The target is a UPF0033 domain-containing protein from Magnetococcus.

Target sequence: MTTQFALDHITPDHSVDASNLLCPMPILKAESAMMEVKRGGVLEVRATDRGITKDLPAWSDVNGHQFLGFKEEGNLFIGLVRKG

Starting minibinder sequence: SEFERLIKLFIRFYKPLLKDDDKGMNRLMKELFELADGLDIEEAKRYVEENMDREARKNGLSPEHARKSALWFLFVVAREMAERQ

In silico complex, binder last:
Amino acid sequence: MTTQFALDHITPDHSVDASNLLCPMPILKAESAMMEVKRGGVLEVRATDRGITKDLPAWSDVNGHQFLGFKEEGNLFIGLVRKG
Amino acid sequence: SEFERLIKLFIRFYKPLLKDDDKGMNRLMKELFELADGLDIEEAKRYVEENMDREARKNGLSPEHARKSALWFLFVVAREMAERQ
Repeated sequence: MTTQFALDHITPDHSVDASNLLCPMPILKAESAMMEVKRGGVLEVRATDRGITKDLPAWSDVNGHQFLGFKEEGNLFIGLVRKG
Repeated sequence: SEFERLIKLFIRFYKPLLKDDDKGMNRLMKELFELADGLDIEEAKRYVEENMDREARKNGLSPEHARKSALWFLFVVAREMAERQ
């Protein structure tokens, strides 16, 4: 079983589109969007810059959120984070 | 000052994210990088820590989130400078 199959069963409460944006834009958009997510809710972050694979987990940890994983669709990275 | 310009430019970018205008957002980020690249990053971090909360409040933004975002940006700038050996 891959992590992606488990993630496919998670419905995000809010989604932010950061495709075609360079680092650190995806994180800045995620930080703004997380203000609208309830505790325990899931934020989806869609990005095309590979840097997101390092930045989203690190950002989640620093802010006390739970990084759930990434899904990939072509060149799109779809990260899921549960608000702590 | 250049530090004041950095904070105000960052607030302009942060306050309303450009509405699906990828070129506009990337352009502002390039301007931020260019301005920050000419600055002492440790001094810039200190200036953010001392002044960003006030500037964010003036613009109706969360002081904590604006400060954290600006510090994350400066962390990225420092990393990019170190990688340009």

All structures and binding outcomes here are computed, and none has been checked by experiment.

The first candidate changes the binder's phenylalanine 13 to arginine and histidine 65 to asparagine. It is predicted to bind worse than the starting design, our template. Phe13, in helix 1, rests on the target's Met25 and Leu28, and His65, in helix 4, on its Met35. The variant cannot be placed reliably, perhaps because polar replacements suit these greasy partners poorly.

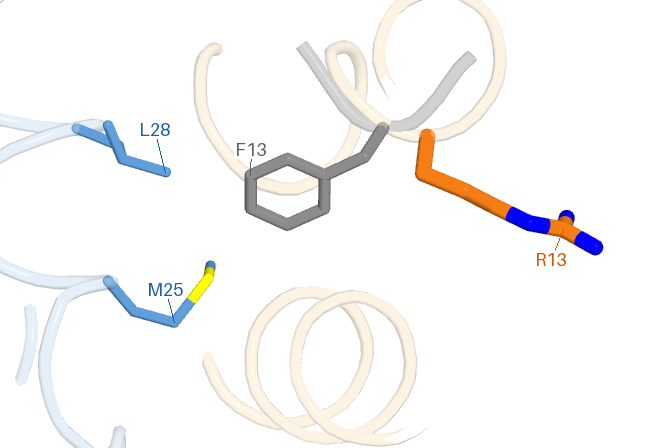
Phenylalanine 13 to arginine, overlaid on the template's pose near target Met25 and Leu28, with the old side chain gray, the new orange and target residues blue. Throughout, dashed lines are the polar contacts of just the one model drawn; the discussion ignores those that don't recur across predictions.

For aspartate 22 to glutamate, in a binder loop, binding is expected to hold. The longer acid lies against the target's Leu21 just as the shorter one does. The binder's Ser62 lets go of target Met35, at no apparent cost.

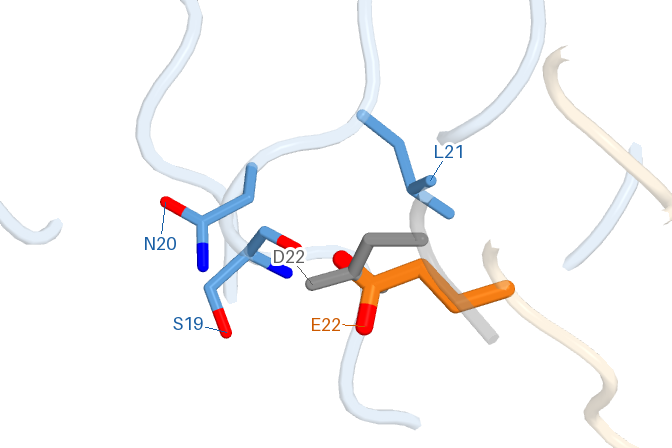
Aspartate 22 to glutamate, with target Ser19, Asn20 and Leu21.

Next to the template, a candidate with phenylalanine 33 to lysine and arginine 79 to tyrosine is modelled to bind about equally well. In helix 2, position 33 trades packing on the target's Pro24 for a hydrogen bond to its Cys23 backbone, and binder Asn26 and Lys30 settle onto its Leu22. Tyr79 gives up arginine's salt bridge to target Asp55 and only grazes Lys54. Gains and losses may cancel.

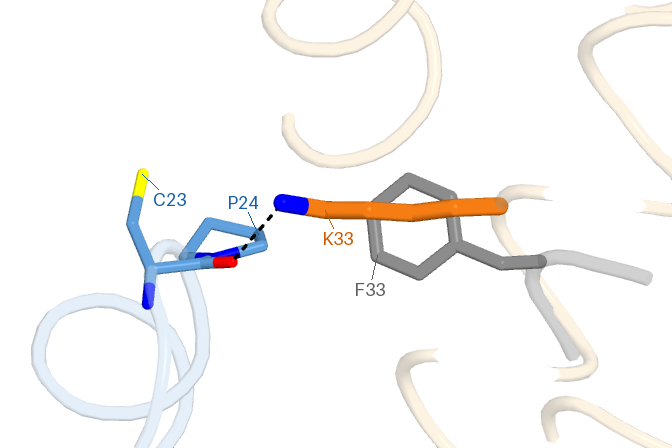
Phenylalanine 33 to lysine, with target Cys23 and Pro24.

With aspartate 22 to glycine and serine 69 to tyrosine, the predicted association is weaker than the template's. Glycine removes the side chain touching the target's Leu21, while tyrosine adds a ring where helix 4 skims its Leu28 and Glu31. A looser loop or crowding could explain why no dependable arrangement emerges.

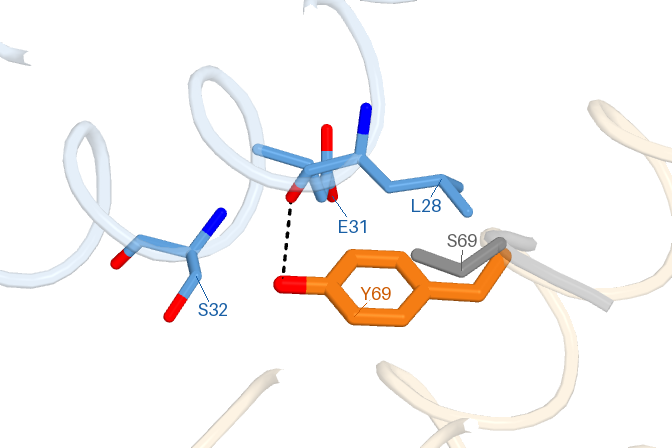
Serine 69 to tyrosine, with target Leu28, Glu31 and Ser32.

The candidate with phenylalanine 33 to leucine and serine 69 to alanine is, by prediction, about as good a binder as the template. Leu33 leaves the target's Pro24 and merely brushes Cys23, while Ala69 keeps serine's light touch. A new salt bridge from binder Asp22 to target Lys29 may compensate for the lost packing.

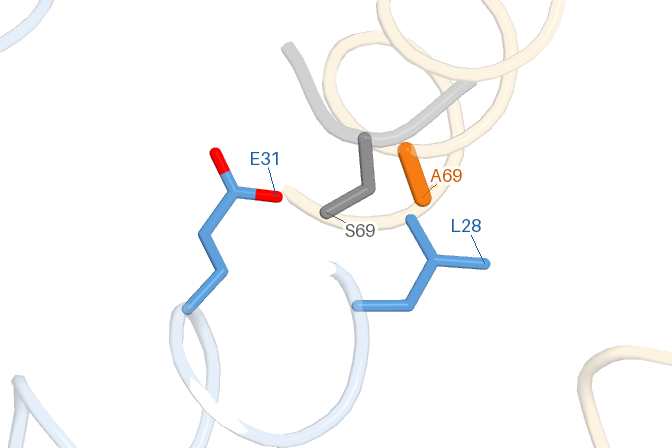
Serine 69 to alanine, with target Leu28 and Glu31.

For phenylalanine 13 to methionine, methionine 29 to isoleucine and phenylalanine 73 to tryptophan, binding is expected to fall. In the template, Phe13 and Met29 together cover the target's Pro24, Met25 and Leu28, with Phe73 just reaching Pro24. The replacements stay hydrophobic yet leave the complex uncertain, suggesting that shape matters too.

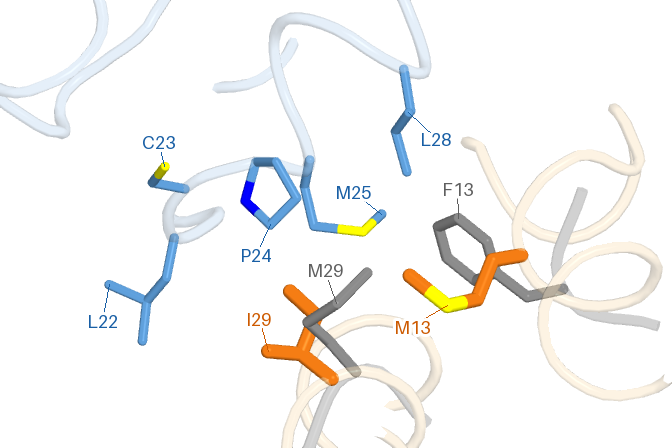
Methionine 29 to isoleucine and phenylalanine 13 to methionine, overlaid on the template's pose, with target Leu22, Cys23, Pro24, Met25 and Leu28.

Combining phenylalanine 33 to leucine, lysine 68 to leucine and serine 69 to threonine gives a candidate modelled to bind worse than the template. Its position on the target is unresolved. Leu33 is tolerated alongside Ala69, so suspicion falls on helix 4: Leu68 removes a charge near the target's Glu31 and Asn63, and Thr69 adds a branch beside its Leu28.

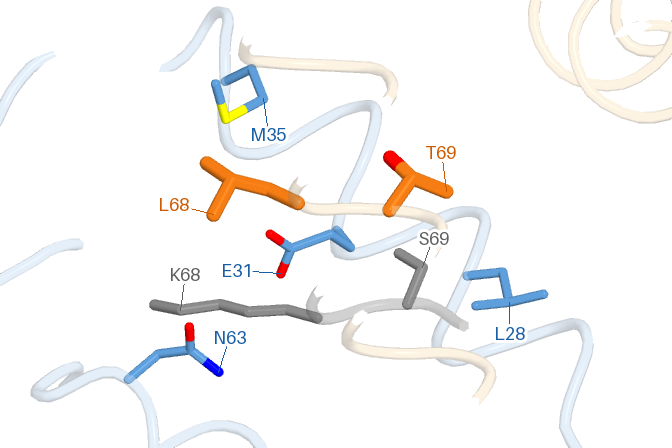
Serine 69 to threonine and lysine 68 to leucine, with target Leu28, Glu31, Met35 and Asn63.

With aspartate 22 to leucine and phenylalanine 73 to tyrosine, predicted binding is weaker, and the docking is unreliable. Leucine might seem a natural partner for the target's Leu21, but it removes a polar group from the binder's loop. Tyrosine adds a hydroxyl near the nonpolar target Pro24. Either could be responsible.

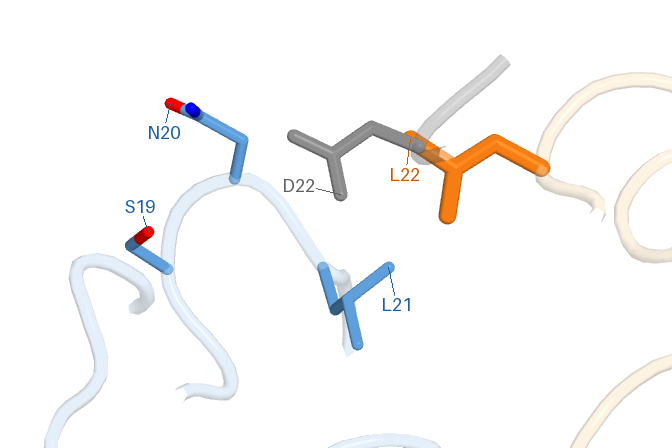
Aspartate 22 to leucine, with target Ser19, Asn20 and Leu21.

Changing methionine 25 to aspartate and serine 69 to phenylalanine makes a worse predicted binder, without a settled pose. The binder's Met25, in helix 2, lies on the target's own Met25 and Lys29. Aspartate could pair with that lysine but sacrifices hydrophobic contact, and Phe69 again puts a ring where space seems limited.

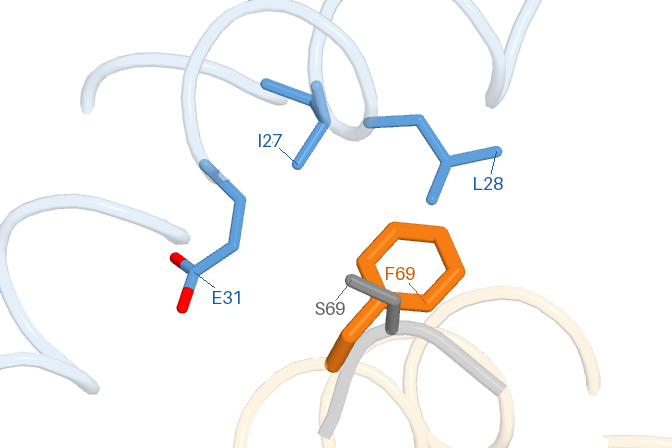
Serine 69 to phenylalanine, with target Ile27, Leu28 and Glu31.

For lysine 68 to arginine, phenylalanine 73 to tryptophan and arginine 79 to glutamine, binding is expected to drop. No trustworthy complex is found. Gln79 cannot keep the salt bridge to the target's Asp55, but an earlier candidate loses it and holds level, so the bulkier side chains at 68 and 73 are also suspects.

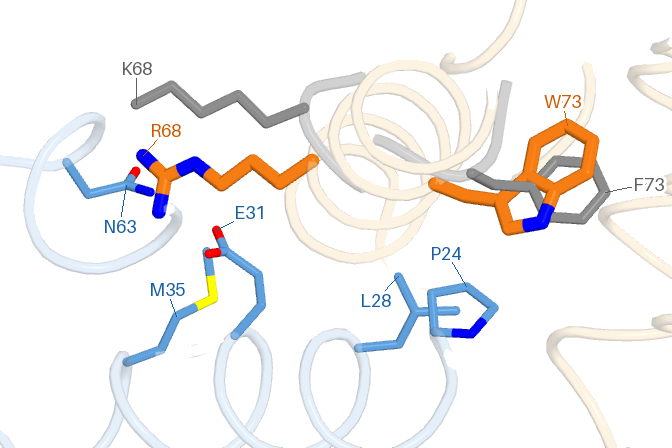
Lysine 68 to arginine and phenylalanine 73 to tryptophan, with target Pro24, Leu28, Glu31, Met35 and Asn63.

A candidate with phenylalanine 13 to tyrosine, asparagine 26 to serine and lysine 68 to serine is modelled to bind less well than the template. Its placement is doubtful. Tyr13 brings a hydroxyl toward the target's Met25 and Leu28, while the short serines may fail to reach its Asn20 to Leu22 loop and its Glu31.

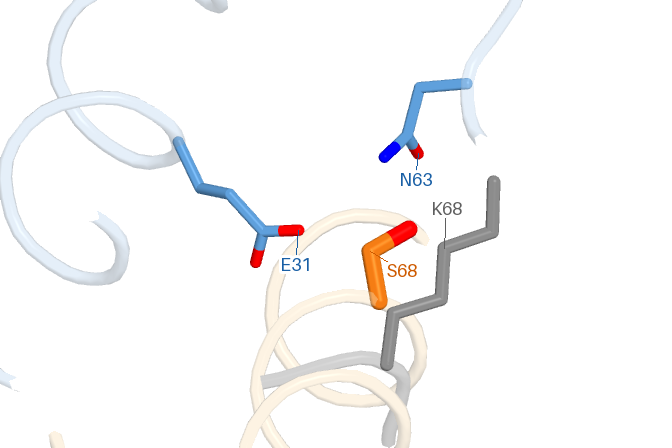
Lysine 68 to serine, with target Glu31 and Asn63.

With phenylalanine 10 to leucine, methionine 25 to arginine and phenylalanine 33 to leucine, the predicted interaction is weaker. The model finds no convincing fit. Leu10 shrinks a side chain that skims the target's Leu28, and Arg25 swaps nonpolar packing for a positive charge near its Lys29, which plausibly repels it.

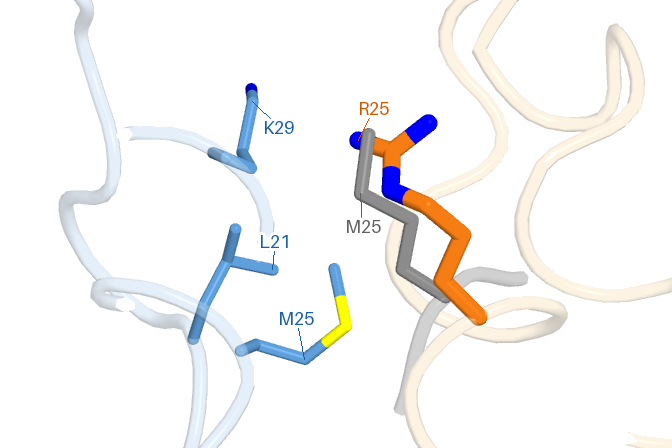
Methionine 25 to arginine, with target Leu21, Met25 and Lys29.

The candidate with tyrosine 14 to methionine, phenylalanine 33 to lysine and tryptophan 72 to tyrosine is a far better predicted binder and becomes the template. In helix 4, Trp72 spans the target's Ile27, Asp55, Ala58 and Trp59, whereas the smaller Tyr72 sits on Ile27 and Pro24. Lys33 again bonds to the target's Cys23 backbone, and Met14 loses tyrosine's faint contact with its Ser32 and Met35. Elsewhere, binder Asp22 pairs with target Lys29, and Asn26 and Lys30 meet target Leu22. The smaller ring may let the binder seat better, but no replacement is tested alone.

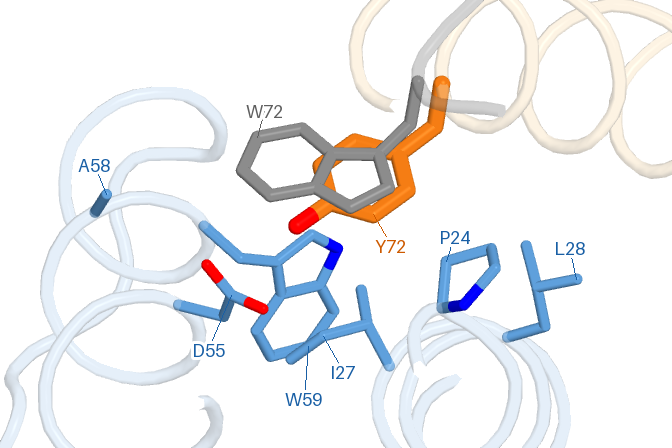
Tryptophan 72 to tyrosine, with target Pro24, Ile27, Leu28, Asp55, Ala58 and Trp59.

For glutamate 50 to arginine and histidine 65 to leucine, binding is expected to rise sharply, and both are carried forward. Position 50, in helix 3, makes no lasting target contact before or after. Leu65 meets the same target residues that histidine does in the template: Glu31, Ser32 and Met35. A nonpolar side chain may suit that methionine better, though the charge reversal could also contribute.

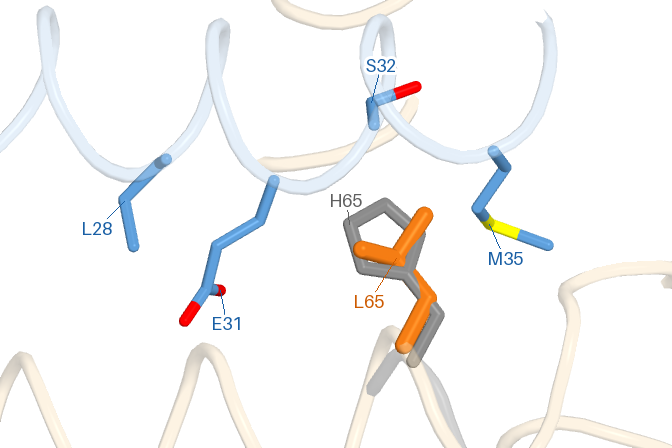
Histidine 65 to leucine, with target Leu28, Glu31, Ser32 and Met35.

Next to this template, a candidate with leucine 17 to methionine and phenylalanine 73 to tyrosine is modelled to bind far worse. It has no reliable pose. Leu17, in helix 1, nestles against the target's Met25, Leu28 and Lys29, a fit that flexible methionine may not reproduce. Tyr73, near target Pro24, also appears in an earlier setback.

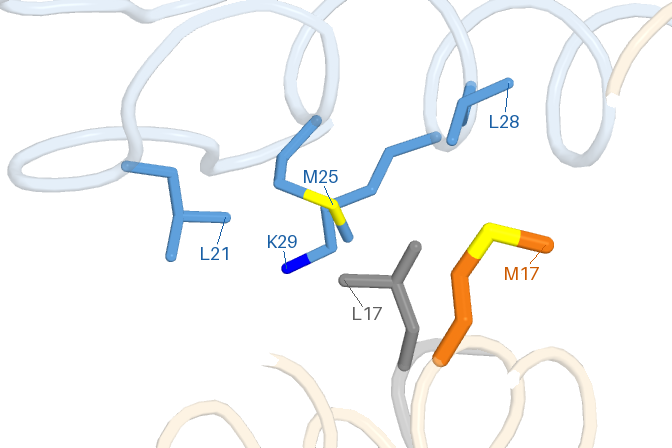
Leucine 17 to methionine, with target Leu21, Met25, Leu28 and Lys29.

With aspartate 22 to asparagine and phenylalanine 73 to isoleucine, predicted binding is about as strong as before, and the template stays. Asn22 keeps the target's Leu21 contact and turns the salt bridge with its Lys29 into a hydrogen bond. Ile73 gains packing on target Leu28, but binder Asn26 loses its hydrogen bonds to the Asn20 and Leu22 backbone, perhaps offsetting that gain.

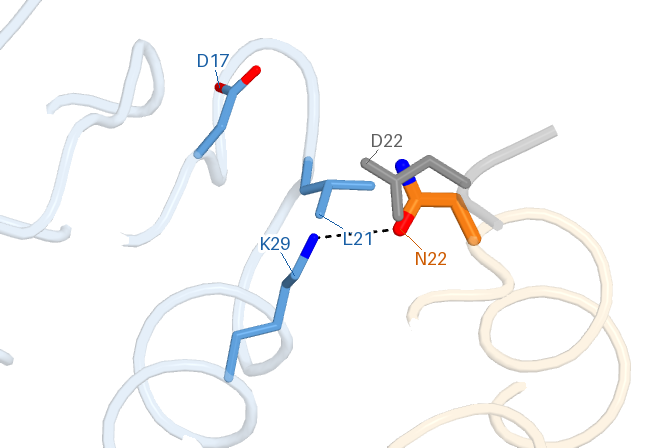
Aspartate 22 to asparagine, with target Asp17, Leu21 and Lys29.

Changing alanine 66 to methionine, in helix 4, gives a better predicted binder, which becomes the template. Neither side chain holds a contact with the target, but binder Met14 now rests on target Leu28. The effect may be indirect, through packing within the binder.

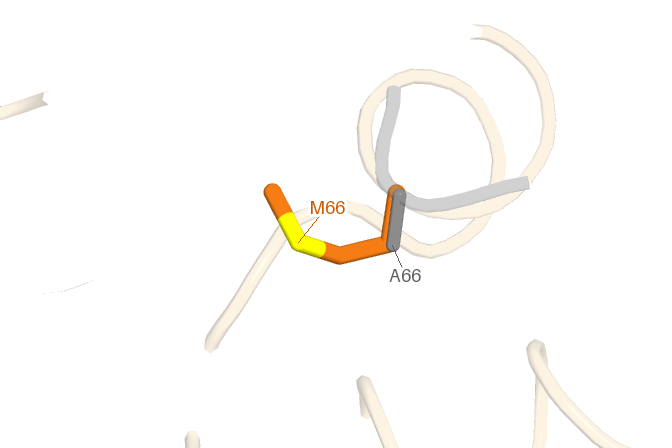
Alanine 66 to methionine, with no target residue close enough to draw.

This design is the best overall, predicted to bind far better than the start. It carries Met14, Lys33, Arg50, Leu65, Met66 and Tyr72.

Final sequence: SEFERLIKLFIRFMKPLLKDDDKGMNRLMKELKELADGLDIEEAKRYVERNMDREARKNGLSPELMRKSALYFLFVVAREMAERQ

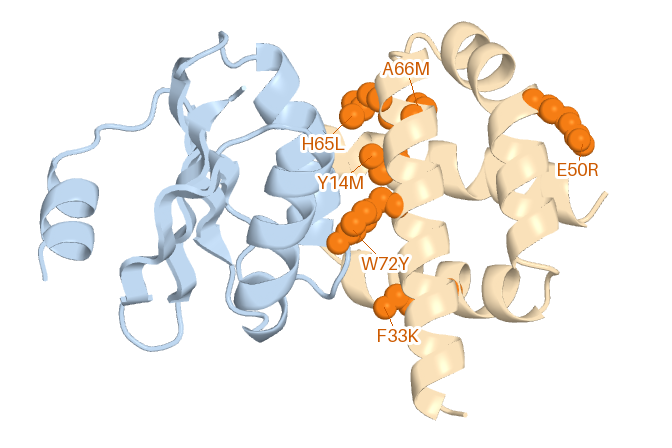
The final complex, with the target pale blue, the binder pale orange and side chains that differ from the start as orange spheres.

The predictions favor a hydrophobic cover over the target's Pro24, Met25, Ile27 and Leu28, supplied by the binder's Phe13, Met14, Leu17, Met25, Met29, Tyr72 and Val76, with Leu65 against target Met35. Around it they favor polar partners. Binder Asn26 and Lys33 bond to the backbone of the target's Asn20 to Cys23 loop, Asp20 and Asp22 pair with its Lys29, and Ser69, Lys68 and Arg79 meet its Glu31, Asn63 and Asp55, respectively.

Binder position 22 appears to accept an acid or amide, position 69 serine or alanine, and position 73 phenylalanine or isoleucine. The predictions discourage charge at 25, anything larger than serine at 69, tyrosine or tryptophan at 73, and replacing Phe13 or Lys68. These cautions come from combined replacements, so each remains an inference.